# Reading an antibody interface with a bacterial cupin, swap by swap

The target was a bacterial cupin domain-containing protein: MAEAAVNVTKLESKSHNNPDEVRAPAKTRVEIVRLPGYTLARMNMQPGWKWSECVKPVVKTDSCQVSHVGYVVSGSITVRLTDGTQKTFEAGSSYTIPPGHDAWVEGNQPFQCIEVLSAEEYAKPA

The starting binder was an antibody Fv with heavy and light chains: VH: QVQLVQSGAEVKKPGASVKVSCKASGYDLTYDSIHWVRQAPGQGLEWMGYINMNVDFTNYHQNFKDRVTMTRDTSISTAYMELSRLRSDDTAVYYCARMIELIPPVIGMDPWGQGTTVTVSS VL: DIVMSQSPSSLSASVGDRVTITCKSSQSLSLLFSSINYLAWYQQKPGKSPKLLIYWASNRESGVPDRFSGSGSGTDFTLTISSLQPEDFATYYCQQLIKGYTFGQGTKLEIK

In silico complex, binder last:
Amino acid sequence: MAEAAVNVTKLESKSHNNPDEVRAPAKTRVEIVRLPGYTLARMNMQPGWKWSECVKPVVKTDSCQVSHVGYVVSGSITVRLTDGTQKTFEAGSSYTIPPGHDAWVEGNQPFQCIEVLSAEEYAKPA
Amino acid sequence: QVQLVQSGAEVKKPGASVKVSCKASGYDLTYDSIHWVRQAPGQGLEWMGYINMNVDFTNYHQNFKDRVTMTRDTSISTAYMELSRLRSDDTAVYYCARMIELIPPVIGMDPWGQGTTVTVSS
Amino acid sequence: DIVMSQSPSSLSASVGDRVTITCKSSQSLSLLFSSINYLAWYQQKPGKSPKLLIYWASNRESGVPDRFSGSGSGTDFTLTISSLQPEDFATYYCQQLIKGYTFGQGTKLEIK
Repeated sequence: MAEAAVNVTKLESKSHNNPDEVRAPAKTRVEIVRLPGYTLARMNMQPGWKWSECVKPVVKTDSCQVSHVGYVVSGSITVRLTDGTQKTFEAGSSYTIPPGHDAWVEGNQPFQCIEVLSAEEYAKPA
Repeated sequence: QVQLVQSGAEVKKPGASVKVSCKASGYDLTYDSIHWVRQAPGQGLEWMGYINMNVDFTNYHQNFKDRVTMTRDTSISTAYMELSRLRSDDTAVYYCARMIELIPPVIGMDPWGQGTTVTVSS
Repeated sequence: DIVMSQSPSSLSASVGDRVTITCKSSQSLSLLFSSINYLAWYQQKPGKSPKLLIYWASNRESGVPDRFSGSGSGTDFTLTISSLQPEDFATYYCQQLIKGYTFGQGTKLEIK
């Protein structure tokens, strides 16, 4: 499998403690950082967070239709696909989640992850 | 049904400031963002920024960053936009609009307030 | 800023006509690993506030008539009104929702 080339041309950093944007729906905080060519989110969900309870009432879909690529910093989350396939992700895991899923935080520990929201190499140059 | 009600029209002189309020009717805005958008006479919509009602985070468009302050009072479900050092080209209708807070991708802005006309003339 | 360009700036049409309005963005609105495009369409009638019609490029907001549809992906998007009604004469705006939340300049739809 050929991997896409990453075109990173500048040394930069920015802390998710001082993000470019914050989104804070119920039981959730998303800290968005924009770097040259990449947008990354640090996502935090409290115990009791479940997509079908916290997000589904707002969106017009039966299941989450977003693709996710990320890494679990702490806590654990369970993902269930519409075909019934289910996996639990623990701290230290990298993951992909296809469209068509529900998800919920396990146990009493808050869940934290890093997700890639965008990368310029997959986006067509302007 | 969430309804946003804005403060009344303002007439200001150049150099002054204006503070427009946006109050949710019958609803708590805790899990929403309030966006501010203006429209000069005969012109299109210009996004100014937002404030997150849950965590008091603001994000301002670069054209307004030095002159705009967005604040909130969650006890009365109200957001505020203050624009300072007014000039004649700040004459516009100023709208507030709700965006339901989501993990991206976000949906859009609905509902909108009725608008507040701000006229800046000497 | 992500620049949003609408076409045409204005058009005249008759009740019953099919109307197409386009919106182009300076950057892709279809982000990595996502089938969702961060684009909304709004309708603004004279003297009124804008109203959300379409989100995620193609999803109709609740209460929006079936004659309104959105399509497109990446940088090129289209709003279609399949059979104009008298109440559809308005100005239409697209908006990108990635960063900076910029609007297109608007398309004024007038009665012929």

The site included a target strand and loop running from Pro19 to Ala26, a hydrophobic helical patch at Val55, Val58 and Val59, and a surface around Val66, Val69 and Val116 to Glu120. In the starting design, heavy CDR-H2 lay along the first stretch, CDR-H3 reached from Arg23 to the helical patch, and light CDR-L1 covered the third surface.

Binder residues are marked heavy or light, and numbering is sequential along each chain, not by an antibody scheme. All structures and binding effects came from computer modelling, and none was measured.

## 1. Heavy Y50F and light S28N

With heavy Y50F and light S28N, the antibody was predicted to bind far worse than the starting design, which remained the current lead.

Heavy Tyr50, in CDR-H2, had hydrogen-bonded to target Glu21 and rested against Glu21 and Arg23. Light Ser28, in CDR-L1, had no stable contact. Phenylalanine lacks the hydroxyl needed for that bond, which suggested a cause, but the variant could not be placed reliably on the target, so its contacts were unknown.

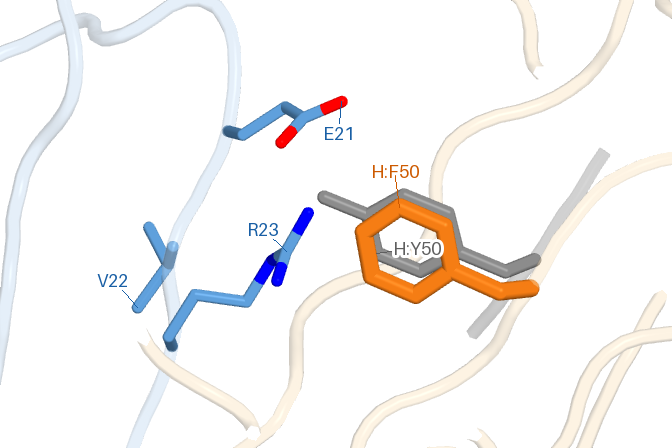
Heavy Y50F is shown with the old side chain in gray, the new one in orange, and target Glu21, Val22 and Arg23 in blue. Only one of the repeated predictions is pictured each time, with dashes for its possible hydrogen bonds; a bond that most other predictions lack is treated as absent in the text.

## 2. Heavy L102F and light Y55F

Pairing heavy L102F with light Y55F left predicted binding about the same, and neither swap was kept.

In CDR-H3, heavy Leu102 had touched target Val58 and Val59, whereas the larger phenylalanine met Pro25 and Val55. The light framework swap removed a faint contact with target Lys60, which gained a salt bridge to light Glu61. Meanwhile, heavy Glu101 lost its hold on target Ala24 and Pro25. Gains and losses may have cancelled.

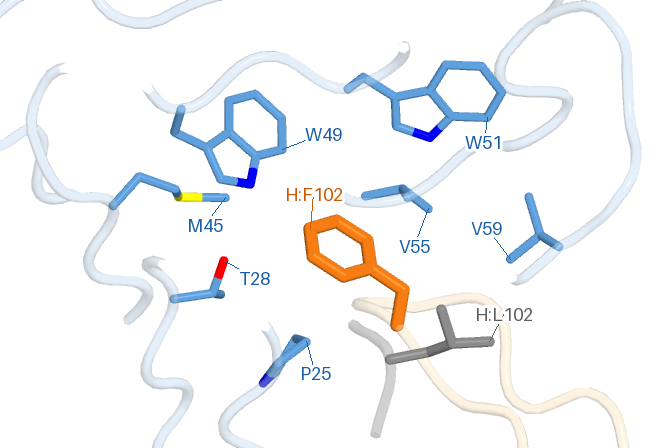
Heavy L102F is shown near target Pro25, Val55 and Val59.

## 3. Heavy M99L and E101D

The predicted effect of heavy M99L and E101D, both in CDR-H3, was neutral, so the starting design stayed in place.

Heavy Leu99 lost methionine's glancing contact with target Arg23. Heavy Asp101, one carbon shorter than glutamate, kept the salt bridge to Arg23 but no longer reached Ala24 or Pro25. Two new contacts may have compensated: heavy Tyr50 bonded to the target Val22 backbone, and heavy Ile103 met Pro25.

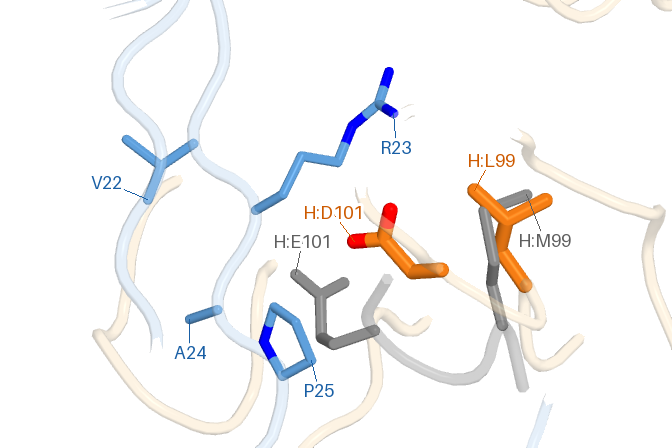
Heavy E101D and M99L are shown beside target Val22 through Pro25.

## 4. Light F33Y and I98H

Light F33Y and I98H made little difference to predicted binding and were not carried forward.

Light residue 33, in CDR-L1, still hydrogen-bonded to target Ser67, as light residue 98, in CDR-L3, did to Arg34. Both bonds used the binder's backbone, which probably explained their tolerance of new side chains. Light Tyr33 also preserved the packing against target Val69 and Val116. Among the shifts elsewhere, light Lys99 gained a salt bridge to target Glu120, while heavy Glu101 let go of Ala24 and Pro25.

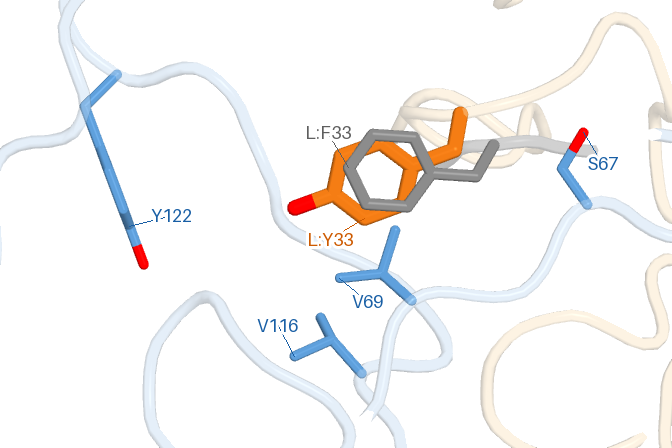
Light F33Y is shown with target Ser67, Val69, Val116 and Tyr122.

## 5. Heavy I103P and P104V

The design carrying heavy I103P and P104V was predicted to bind better and became the current lead.

These swaps moved a proline one step earlier in CDR-H3. Heavy Ile103 had contacted target Thr28, Val30 and Met43; proline kept Thr28 and met Met45 and Val55 instead. Heavy residue 104 moved from target Ile32 to Met43. Because proline restricts the backbone, relocating it may have fitted the loop better to this largely hydrophobic surface, although neither swap was tested alone. The gain came even though heavy Glu101 lost its Arg23 salt bridge and Ala24 hydrogen bond, and heavy Ile100 left target Val58.

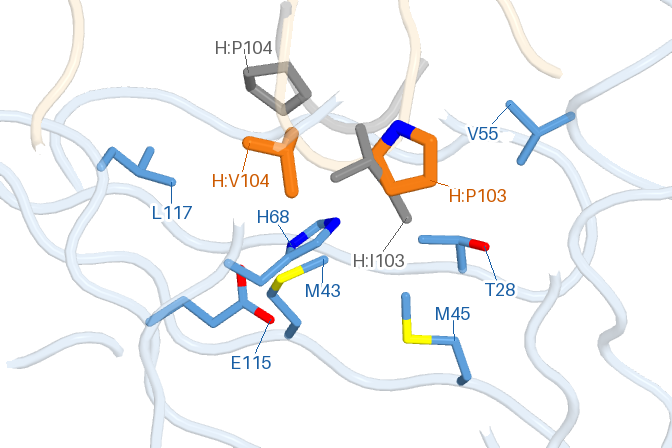
Heavy I103P and P104V are shown among target Thr28, Met43, Met45 and Val55.

## 6. Heavy Y31F and F57I

Heavy Y31F with F57I had a strongly negative predicted effect, and the current lead was retained.

In CDR-H1, heavy Tyr31 had leaned on target Pro25 and Ala26, but phenylalanine made no lasting contact. In CDR-H2, heavy Phe57 had spanned target Pro19 through Val22, while isoleucine reached only Val22. A branched side chain probably could not cover the strand as a flat ring did. The bond from heavy Tyr50 to target Glu21 also vanished, so several losses could have contributed.

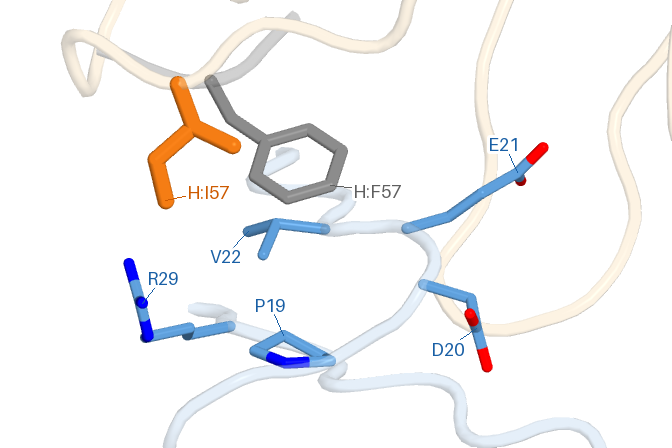
Heavy F57I is shown against target Pro19 through Val22.

## 7. Heavy E101D and light I98N

For heavy E101D combined with light I98N, the predicted effect was positive, and both swaps joined the current lead.

Heavy Glu101 had by now touched only target Arg23. Aspartate kept that contact, added Pro25 and hydrogen-bonded to the Ala24 backbone, while heavy Ile100 regained target Val58. Light Asn98 preserved its backbone bond to target Arg34. E101D had been part of a neutral pair in trial 3, so the shorter acid may have suited the rearranged loop, though the light swap could also have contributed.

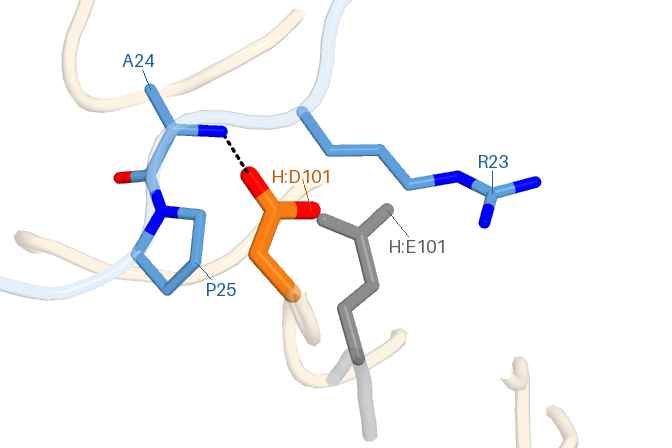
Heavy E101D is shown beside target Arg23, Ala24 and Pro25.

## 8. Heavy Y50D and light W56Y

Predicted binding was far worse after heavy Y50D and light W56Y, and both were dropped.

Heavy Asp50 lost the hydrogen bond to target Glu21 and found no replacement, and light Tyr101 stopped packing against the same glutamate. Aspartate was probably too short, and its negative charge would be unwelcome near another acid. Light residue 56, in CDR-L2, had no consistent contact on either side of this comparison.

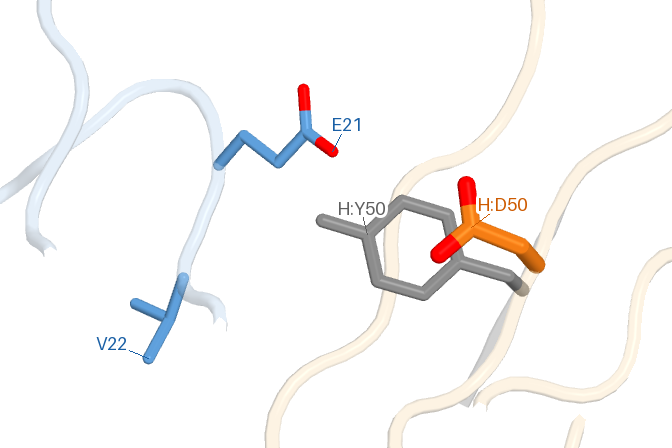
Heavy Y50D is shown near target Glu21 and Val22.

## 9. Heavy I34M and light L31I

Heavy I34M and light L31I gave a design predicted to bind about as well as the current lead, which stayed unchanged.

Heavy residue 34, in CDR-H1, did not engage the target in either form. Light Leu31 had packed against target Val66 and Leu117, whereas isoleucine only brushed Leu117 and Ser118. Neighbouring light Leu32 lost its Val116 contact and its backbone bond to Leu117. These particular contacts appeared dispensable.

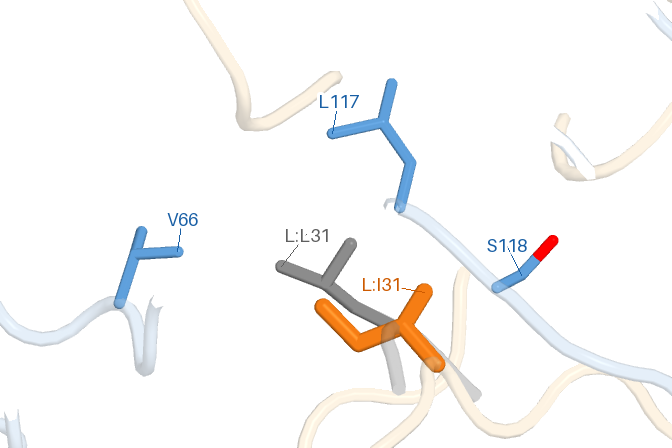
Light L31I is shown with target Val66, Leu117 and Ser118.

## 10. Heavy I34M and N52E

When heavy I34M was paired with heavy N52E, the predicted effect was again negligible, and neither was adopted.

Heavy Met34 still had no regular target partner. In CDR-H2, heavy Glu52 grazed target Val22, Arg23 and Ala24 just as asparagine had, while heavy Asn54 lost its packing on Ala24. Placing an acid near Arg23 was not enough to create a salt bridge.

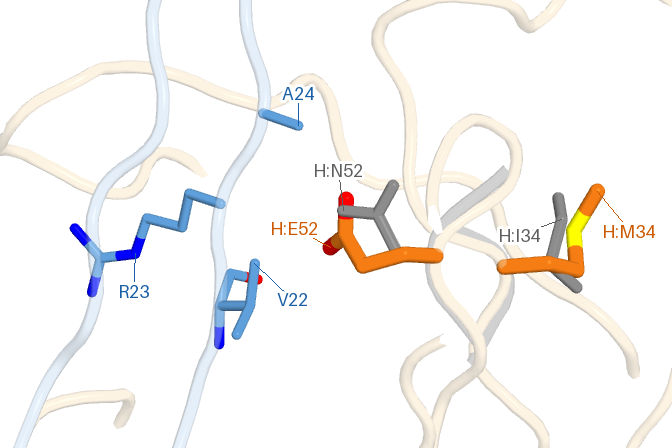
Heavy N52E and I34M are shown with target Val22, Arg23 and Ala24.

## 11. Heavy Y50F and light S34Y

Together, heavy Y50F and light S34Y were predicted to make binding far worse, so the current lead stood.

In CDR-L1, light Ser34 had only skimmed the target. Tyrosine packed against target Val66, Ser67, His68 and Leu117 and bonded to the backbones of Ser67 and Val116, although light Leu31 and Leu32 changed partners. Heavy Phe50 touched target Glu21 without the hydrogen bond, and heavy Phe57 lost Pro19. The new contacts may have failed to offset those losses, or the bulky tyrosine may have carried its own cost.

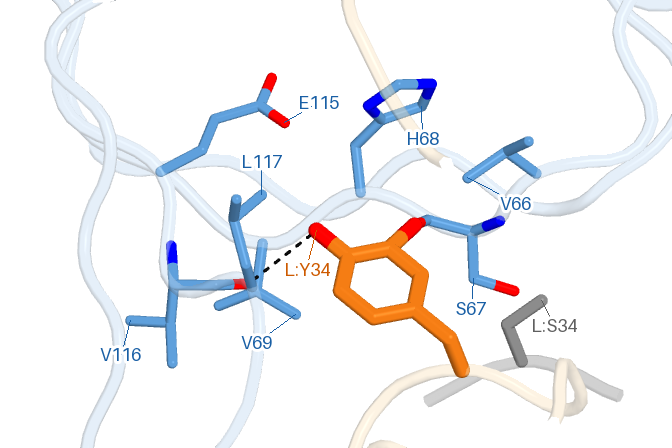
Light S34Y is shown among target Val66, Ser67, His68, Val116 and Leu117.

## 12. Heavy Y50F and light W56Y

The combination of heavy Y50F and light W56Y was predicted to bind worse and was set aside.

Heavy Phe50 again contacted target Glu21 without bonding to it, and light Tyr56 formed no stable contact. Trial 8 differed only in having aspartate at heavy position 50, and its loss was larger. Keeping the ring therefore seemed to soften the damage, while the missing hydroxyl remained the likeliest common problem.

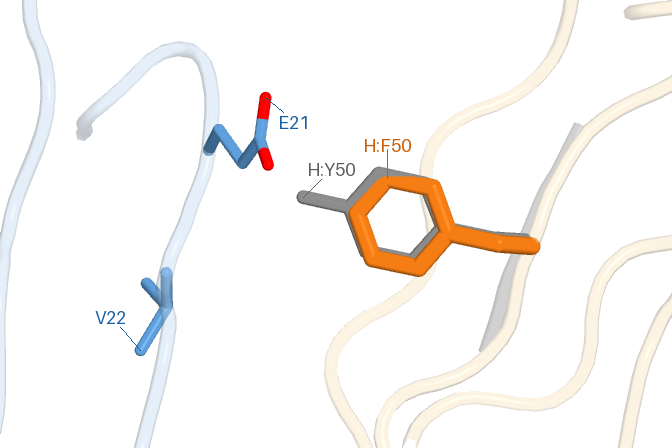
Heavy Y50F is shown beside target Glu21 and Val22.

## 13. Heavy T30I and I107L

Heavy T30I and I107L had a positive predicted effect, and this design became the current lead.

Heavy residue 30, in CDR-H1, had no persistent contact before or after. In CDR-H3, heavy Ile107 had by this stage lost steady contact, and leucine just reached target Val58 and Val59. Farther away, light Lys99 gained a salt bridge to target Glu120, and light Phe33 replaced light Leu32 against Val116. The benefit may have been indirect, but the contacts did not clearly explain it.

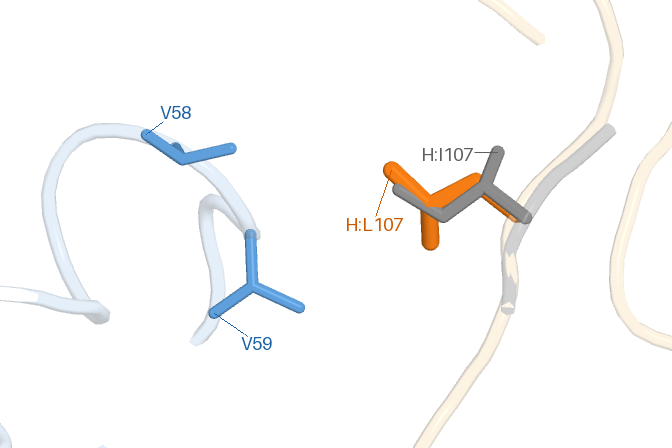
Heavy I107L is shown near target Val58 and Val59.

## 14. Heavy D101T and light K99Q

With heavy D101T and light K99Q, the antibody was predicted to bind worse, and neither swap was kept.

Heavy Thr101 still touched target Arg23 but lost Pro25 and the Ala24 backbone bond. In CDR-L3, neutral light Gln99 rested on target Arg34, giving up lysine's salt bridge to Glu120. Each swap removed a charge and a polar link, so either could have been responsible.

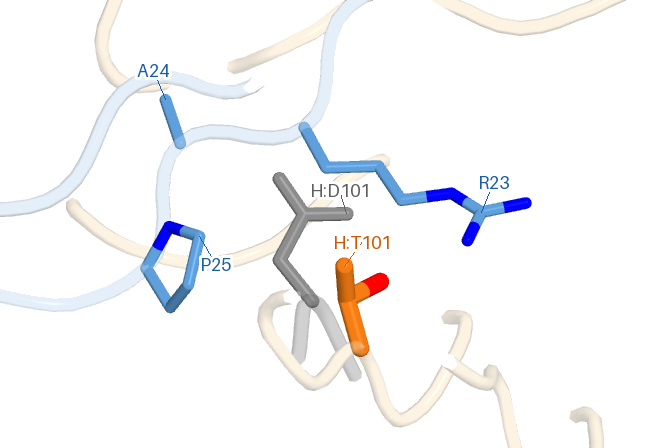
Heavy D101T is shown with target Arg23, Ala24 and Pro25.

## The resulting design

The best design came from trial 13 and was predicted to bind far better than the start, with a confidently modelled interface. It carried heavy T30I, E101D, I103P, P104V and I107L, plus light I98N.

Its sequence was: VH: QVQLVQSGAEVKKPGASVKVSCKASGYDLIYDSIHWVRQAPGQGLEWMGYINMNVDFTNYHQNFKDRVTMTRDTSISTAYMELSRLRSDDTAVYYCARMIDLPVPVLGMDPWGQGTTVTVSS VL: DIVMSQSPSSLSASVGDRVTITCKSSQSLSLLFSSINYLAWYQQKPGKSPKLLIYWASNRESGVPDRFSGSGSGTDFTLTISSLQPEDFATYYCQQLNKGYTFGQGTKLEIK

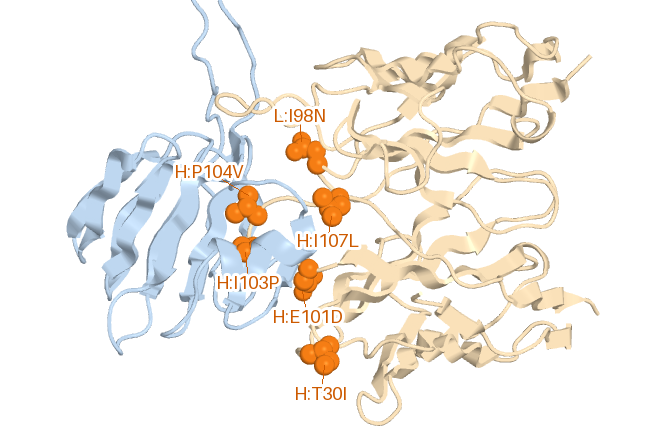
The whole final complex is shown with the target in pale blue, the binder in pale orange, and side chains changed from the start as orange spheres.

## What this target wanted from a binder

The predictions most consistently favored tyrosine at heavy position 50, hydrogen-bonded to target Glu21. Every variant that lost this bond fared worse, although each carried two swaps. They also favored keeping heavy Tyr31 and Phe57 together as aromatic cover for target Pro19 to Ala26.

In CDR-H3, the favored arrangement was a short acid at heavy 101, reaching the target Ala24 backbone, with compact hydrophobic heavy Pro103 and Val104 against target Thr28, Val55 and Met43. On the light chain, either phenylalanine or tyrosine at position 33 covered target Val69 and Val116, and position 98 bonded through its backbone with varied side chains. Light Lys99 complemented target Glu120, although that salt bridge also appeared in a neutral trial.

The predictions argued against phenylalanine or aspartate at heavy 50, against trimming heavy 31 and 57 together, and against neutralizing both heavy 101 and light 99. They favored preserving the bond to target Glu21 over collecting extra contacts elsewhere.